# Fitting an antibody to an Lrp family regulator, one variant at a time

The surface this antibody covers is made mostly of loops, with a little helix and strand alongside, and it mixes hydrophobic side chains with polar and acidic ones. It belongs to a DNA-binding Lrp family transcriptional regulator, and the sequence here may be just one domain of that protein. Every structure and binding effect below is computed rather than measured.

The target: MKPIFVQLQCEPGKTYDVADAIYKTELVSELYSTSGEYDLLLKVYLPQEEDIGKFINQNIVNIPGIVRSLTTLTFTAF

The starting antibody Fv: VH: QITLKESGPTLVKPTQTLTLTCTVSGFSLAYFNIHWIRQPPGKALEWLGVIDLDGDKYYNAAFMSRLTITKDNSKNQVVLTMNNMDPVDTATYYCARERKPFKPIAYWGQGTLVTVSS VL: DIQMTQSPSSLSASVGDRVTITCKASQDISDKLAWYQQKPGKAPKLLIYDASTRYTGVPDRFSGSGYGTDFTFTISSLQPEDIATYFCQQYYSLPWTFGQGTKLEIK

Modelled complex:
Amino acid sequence: MKPIFVQLQCEPGKTYDVADAIYKTELVSELYSTSGEYDLLLKVYLPQEEDIGKFINQNIVNIPGIVRSLTTLTFTAF
Amino acid sequence: QITLKESGPTLVKPTQTLTLTCTVSGFSLAYFNIHWIRQPPGKALEWLGVIDLDGDKYYNAAFMSRLTITKDNSKNQVVLTMNNMDPVDTATYYCARERKPFKPIAYWGQGTLVTVSS
Amino acid sequence: DIQMTQSPSSLSASVGDRVTITCKASQDISDKLAWYQQKPGKAPKLLIYDASTRYTGVPDRFSGSGYGTDFTFTISSLQPEDIATYFCQQYYSLPWTFGQGTKLEIK
């Protein structure tokens, strides 16, 4: 079972509110605040047959305060 | 509210097969790993196995030959089957969910005591 | 399998005392160590995970520390409701393994 990573850019002043909402979903294994262009980094484990785009739109991006997201798929763990 | 509840027989005779059902509520089995853990009276907890969100199973080698874990996401059920029960298998059996995938257990069922005796 | 050796096996202390319990892993488990509280006839309760992070709703008097093989659990000021068995668990690798427990009693 391999994770995906999601980076979120949040509206100014909304990062804590977005992080709290994500934490409460219990769907995200790791959640970090980050420096740079994005504000949050999420590590998520999903079933193999899951439609990742649909999952992200329905459970993550619908949270108020998110400006944009970047999803990174993974292939090989070293 | 997240709940897990074990159900099944509380008394089993030696050599019989134990089947326990874990019924979950408040979350989807499609996104979480479910563990089976037991505790013999007065003894340490023993990890039996896990069924992951993809339905892949990982068993403790000590029980692997007689242990099966299955699930049905649509029924919110995870089933433990353990063959050839022996009195040393007398224990409280728990199903449990991780707080988040690959974090330690935060949600436990109430447990069910299974006694194995003639 | 990774063995978890916990000490002491039992402990008696007074209300207000500082209580310390240790857990040693037979190999390096990074910070993948949890502490649980279990009262008689009840399922375990998660107190500490990732060696030092308090779980939601857990009082500040409970704390944990350590990395690698040597881990410590501390109750800074023992309360009457803290009578229970406490045990550690590693989740670094399967099979997950548990310490035998420390039975804590109040004098």

HC and LC mark the antibody's heavy and light chains, each numbered sequentially rather than by an antibody convention.

At the start, HC Y31 lies against target L27, L46, P47, E50 and F55, and hydrogen bonds to E50. HC L53 and HC F102 both meet target M1 and Y45. HC R97 forms a salt bridge with target E26, while LC T56 hydrogen bonds to target Y23. Each variant is built on the running best, initially this design, and compared with it.

## HC L53N + F102Y

The HC L53N + F102Y variant is predicted to associate far less readily than the running best. The leucine covers target M1, Y45, L46 and P47, and the phenylalanine shares M1 and Y45. The variant has no reliable pose. Both replacements add polarity against a largely hydrophobic patch, a plausible cause of the loss.

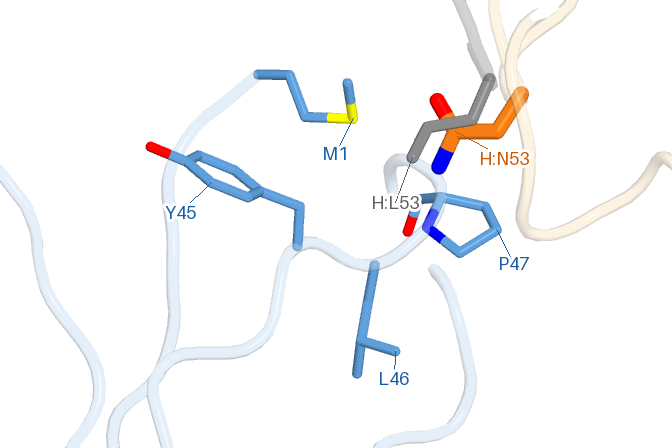
HC L53N beside target M1, Y45, L46 and P47, with the old side chain gray, the new one orange and target residues blue. Each close-up shows one of several predicted models, with close polar atoms joined by dashes; only those that persist from model to model count as bonds in the text.

## HC Y31A + P101T

Applied to this binder, HC Y31A + P101T is predicted to be highly detrimental to binding. Alanine cannot span the surface that tyrosine covers. Threonine probably loosens the loop where proline touches target Y45 and makes a backbone hydrogen bond to target S29. Either could matter, and the new contacts are uncertain.

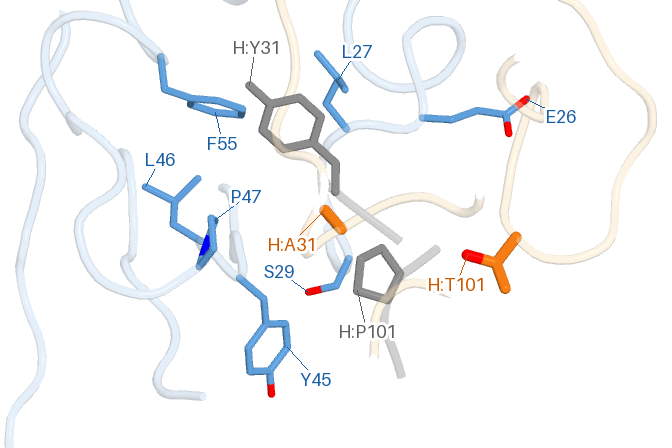
HC Y31A + P101T with target residues including L27, S29, Y45 and F55.

## HC R97F

With HC R97F, predicted affinity is sharply down, and no dependable pose emerges. Phenylalanine has no charge to offer target E26. Since this replacement stands alone, it points directly to the arginine, most likely through its salt bridge.

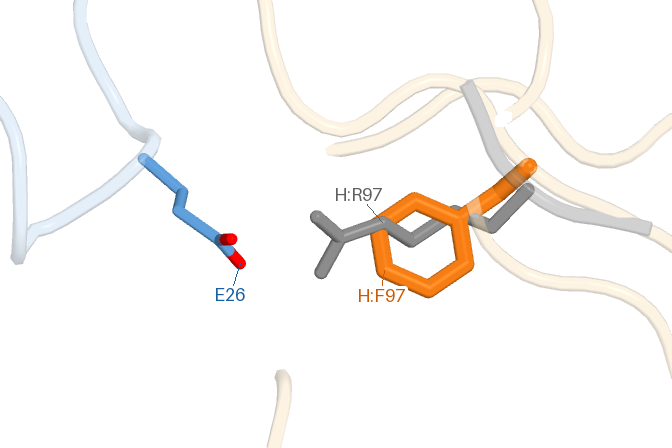
HC R97F near target E26, laid onto the earlier design's pose.

## HC L29V + F32H

The HC L29V + F32H variant is expected to associate about as readily as the running best, so it is not kept. Neither leucine nor valine at HC 29 touches the target consistently. HC F32 rests on target E26 and L27, whereas histidine only grazes them, suggesting that this packing contributes little.

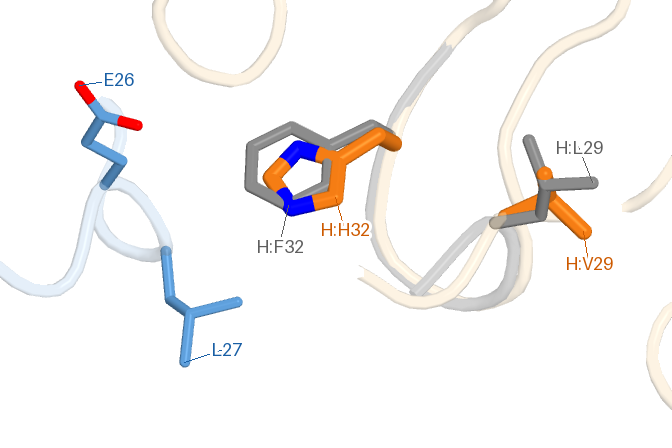
HC L29V + F32H with target E26 and L27.

## HC F32H + D52Y

HC F32H + D52Y is predicted to be highly beneficial for binding, and both replacements enter the running best. Histidine again only brushes target E26 and L27. Tyrosine at HC 52 meets target M1, as aspartate does, but an uncharged ring may suit methionine better.

Elsewhere, HC K100 gains contact with target E26, HC P101 leaves target Y45, and HC D54 loses target P47 and its hydrogen bond to the target Q48 backbone. The previous variant makes tyrosine the likelier contributor, though it is not tested alone.

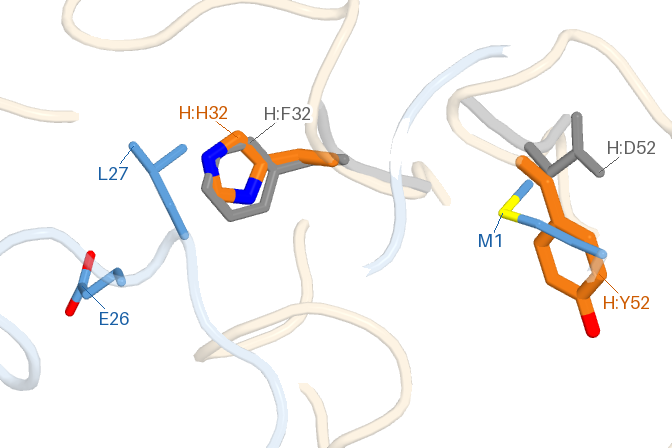
HC F32H + D52Y with target M1, E26 and L27.

## HC Y31L + R97N

For HC Y31L + R97N, computed affinity falls steeply. Leucine cannot make tyrosine's hydrogen bond to target E50, and short, neutral asparagine cannot form a salt bridge with target E26. The antibody is not placed with confidence, and the two effects cannot be separated.

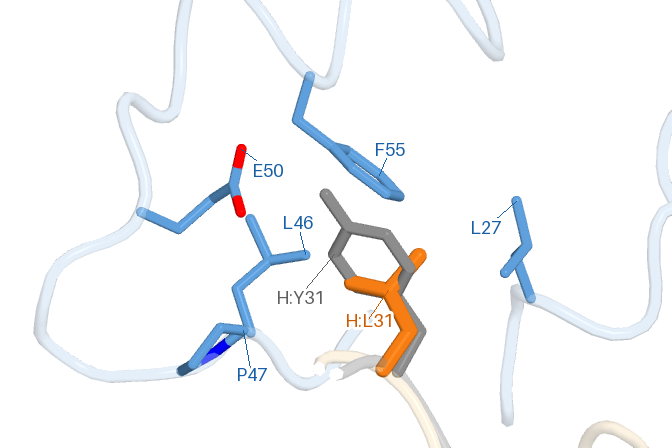
HC Y31L near target L27, L46, P47, E50 and F55, laid onto the earlier design's pose.

## HC Y31F + P101S

The HC Y31F + P101S variant is modelled as associating far less readily than the running best, with no settled pose. Phenylalanine keeps the ring but lacks the hydroxyl for target E50. Serine could still bond to target S29 through its backbone, but lacks proline's rigidity. The hydroxyl, the loop shape or both may be important.

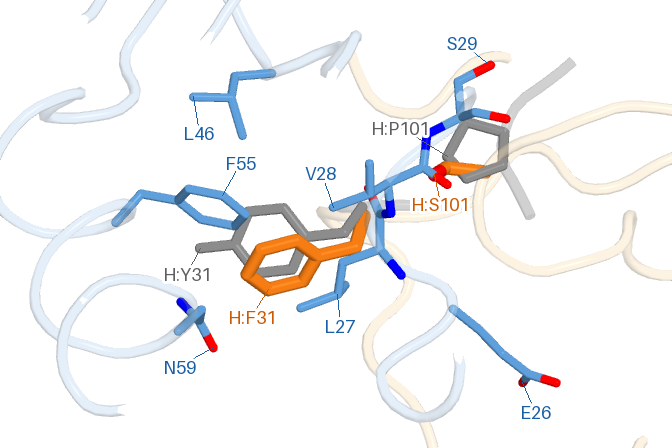
HC Y31F + P101S laid onto the earlier design's pose, near target residues including L27, S29, L46 and F55.

## HC D54N + F102G

HC D54N + F102G is predicted to harm binding greatly. Asparagine retains aspartate's contact with target M1. Glycine, however, gives up phenylalanine's packing against target M1 and Y45 and only skims target S29. The missing ring is the more likely explanation.

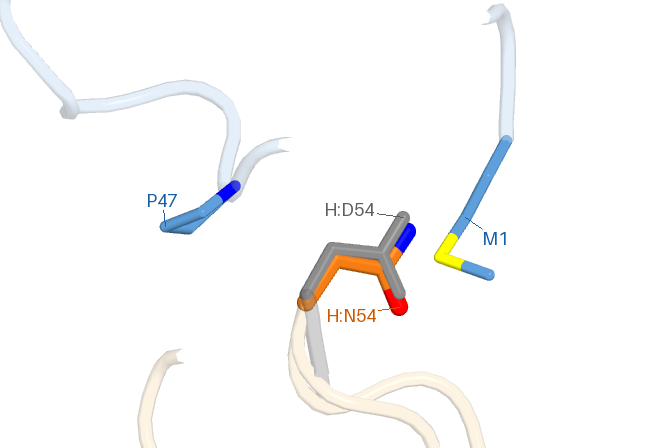
HC D54N with target M1 and P47.

## HC H32W + F102M

Expected affinity drops sharply with HC H32W + F102M. Tryptophan adds bulk where histidine scarcely reaches target E26 and L27, and methionine puts a flexible chain in place of the ring against target M1 and Y45. Crowding or poorer packing could be responsible, but there is no trustworthy pose to check.

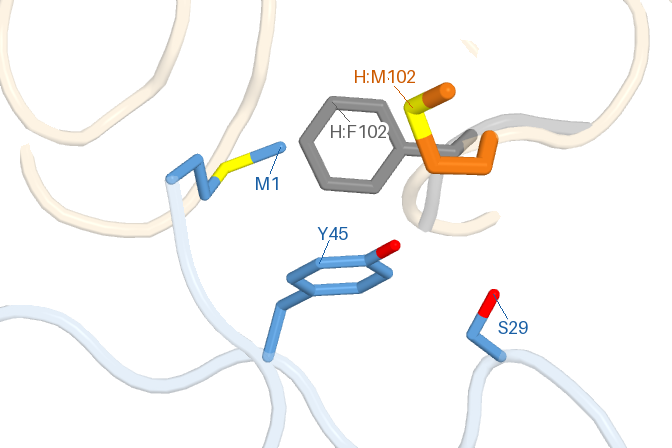
HC F102M with target M1, S29 and Y45.

## HC L53V + P101N

The HC L53V + P101N variant is predicted to associate much less readily than the running best, and its placement is uncertain. Valine is hydrophobic but may be too short to cover target M1, Y45, L46 and P47 as leucine does. Asparagine may also unsettle the backbone that bonds to target S29.

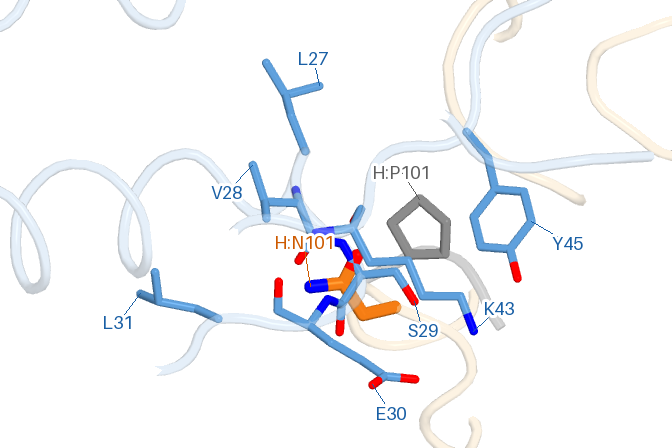
HC P101N laid onto the earlier design's pose, near target residues including L27, S29 and Y45.

## HC K103H

Applied to this binder, HC K103H is predicted to benefit binding, and it joins the running best. Lysine forms a salt bridge with target E30, while histidine instead hydrogen bonds to the backbone of target S29. Salt bridges vary in value: a flexible lysine gives up motion and hydration to form one, so a more compact partner for the backbone may be the better trade.

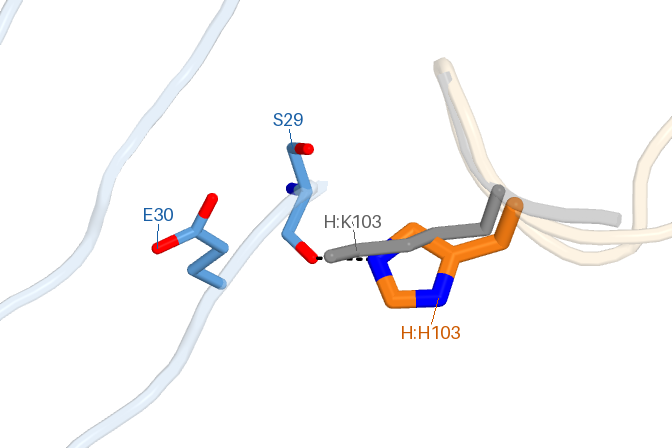
HC K103H with target S29 and E30.

## HC Y52R + K100A

With HC Y52R + K100A, predicted affinity is up, and both replacements are carried forward. Arginine keeps tyrosine's contact with target M1, perhaps using its long hydrocarbon stem. Alanine stays against target E26 but loses lysine's packing and hydrogen bond at target S29, which HC H103 now rests against. Trimming lysine may make room for the histidine, though neither replacement can take sole credit.

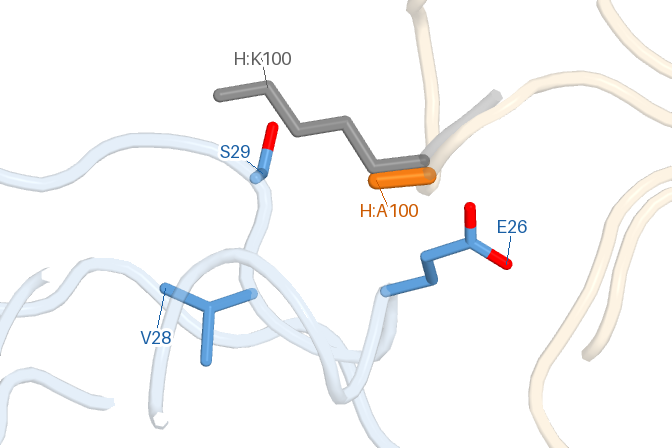
HC K100A with target E26, V28 and S29.

## HC Y31V + F102G

The HC Y31V + F102G variant is expected to associate less readily than the running best. Of tyrosine's partners, valine keeps only target L27, and glycine makes no lasting contact where phenylalanine meets target M1 and Y45. HC P101 regains target Y45, apparently too little to offset the lost rings.

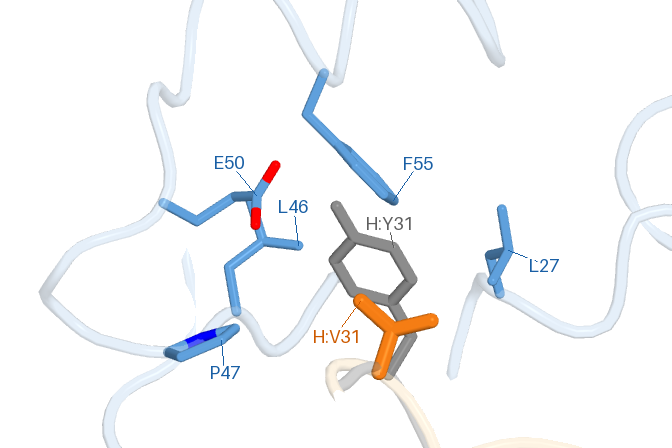
HC Y31V with target L27, L46, P47, E50 and F55.

## HC R97P

HC R97P is predicted to be severely detrimental to binding, leaving no convincing pose. Proline removes the salt bridge to target E26 and may distort the base of the third HC binding loop. Phenylalanine fares similarly here, so the lost charge is the simplest shared explanation.

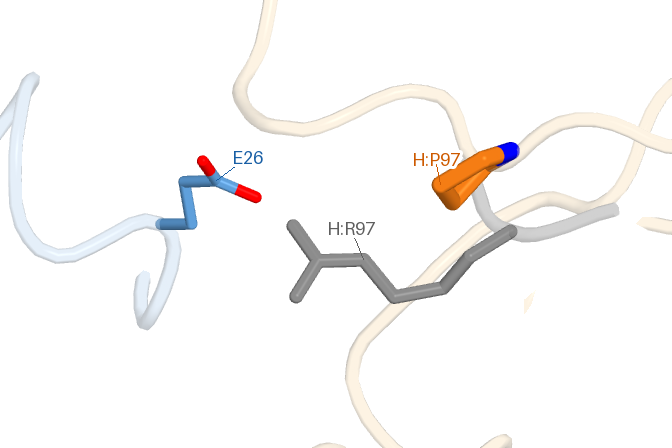
HC R97P with target E26.

## HC Y31L + F102W

For HC Y31L + F102W, modelled affinity is down. Leucine holds target L27 and F55 but loses L46, P47 and E50. Tryptophan preserves the packing against target M1 and Y45 and adds a hydrogen bond to Y45. Meanwhile HC P101 gains target L27, and HC R52 loses target M1. The losses seem to outweigh the gains, leaving tryptophan's own value unknown.

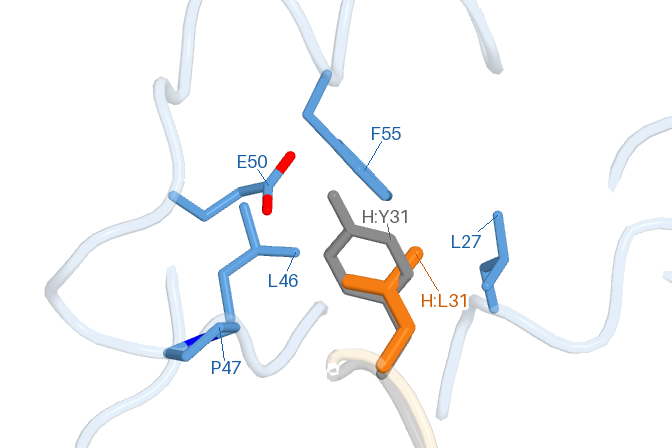
HC Y31L with target L27, L46, P47, E50 and F55.

## HC L53Y + H103Q

The HC L53Y + H103Q variant is predicted to associate less readily than the running best. Tyrosine touches the same target residues as leucine, and HC P101 picks up target Y45. Glutamine keeps histidine's hydrogen bond to the target S29 backbone but not its packing there. That loss or tyrosine's bulk may matter, but the contacts do not settle it.

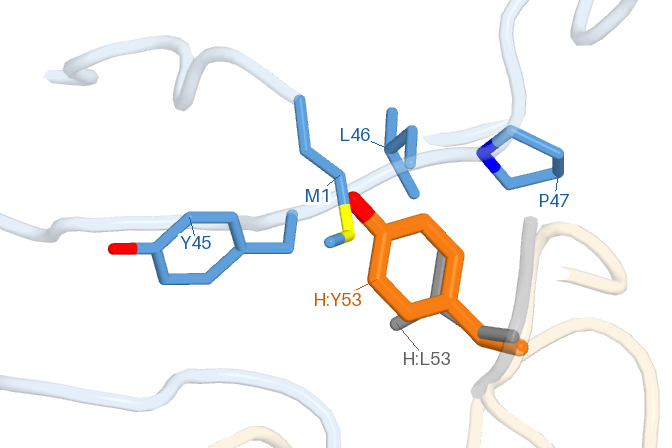
HC L53Y with target M1, Y45, L46 and P47.

## HC A30I + R99Y

HC A30I + R99Y is expected to be strongly detrimental to binding, and the complex cannot be modelled reliably. Isoleucine adds bulk where alanine just reaches target P47. HC R99 lies against target Y23 and E26, so tyrosine may remove a useful positive charge beside the glutamate.

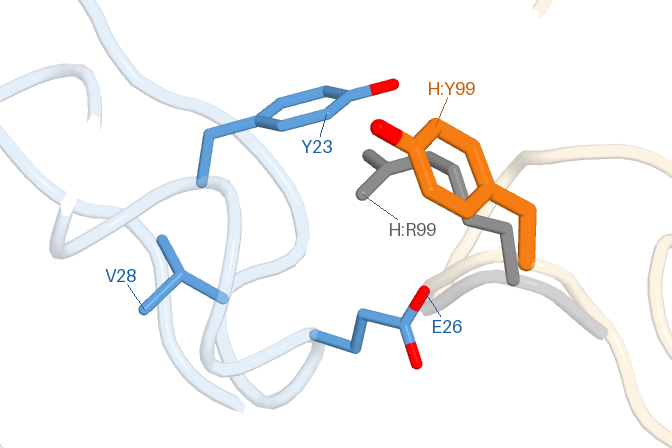
HC R99Y near target Y23, E26 and V28, laid onto the earlier design's pose.

## What this target wants

The best design overall carries HC F32H + D52R + K100A + K103H relative to the start, with HC 52 passing through tyrosine on the way. It is predicted to bind far better than the starting antibody, with a confidently modelled interface.

Its sequence: VH: QITLKESGPTLVKPTQTLTLTCTVSGFSLAYHNIHWIRQPPGKALEWLGVIRLDGDKYYNAAFMSRLTITKDNSKNQVVLTMNNMDPVDTATYYCARERAPFHPIAYWGQGTLVTVSS VL: DIQMTQSPSSLSASVGDRVTITCKASQDISDKLAWYQQKPGKAPKLLIYDASTRYTGVPDRFSGSGYGTDFTFTISSLQPEDIATYFCQQYYSLPWTFGQGTKLEIK

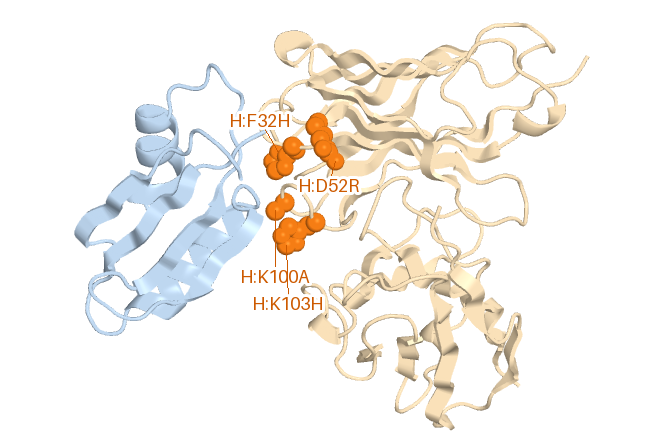
The whole final complex, with the target pale blue, the antibody pale orange and side chains that differ from the start as orange spheres.

The predictions most clearly favor arginine at HC 97, paired with target E26. HC R99, A100 and Y107 surround the same glutamate, while HC R99 and LC Y49 engage target Y23.

For the hydrophobic patch, they favor tyrosine at HC 31, which both packs broadly and bonds to target E50, with leucine at HC 53 and phenylalanine at HC 102 against target M1 and Y45. At HC 52, tyrosine or arginine appears to suit target M1 better than aspartate. All of these preferences come from paired replacements, so they are less certain individually.

Around target S29, the favored arrangement is histidine at HC 103 and proline at HC 101, with a small residue accepted at HC 100. The predictions argue against removing the charge at HC 97, shrinking the rings at HC 31 and 102, making HC 53 polar, or giving up the proline at HC 101.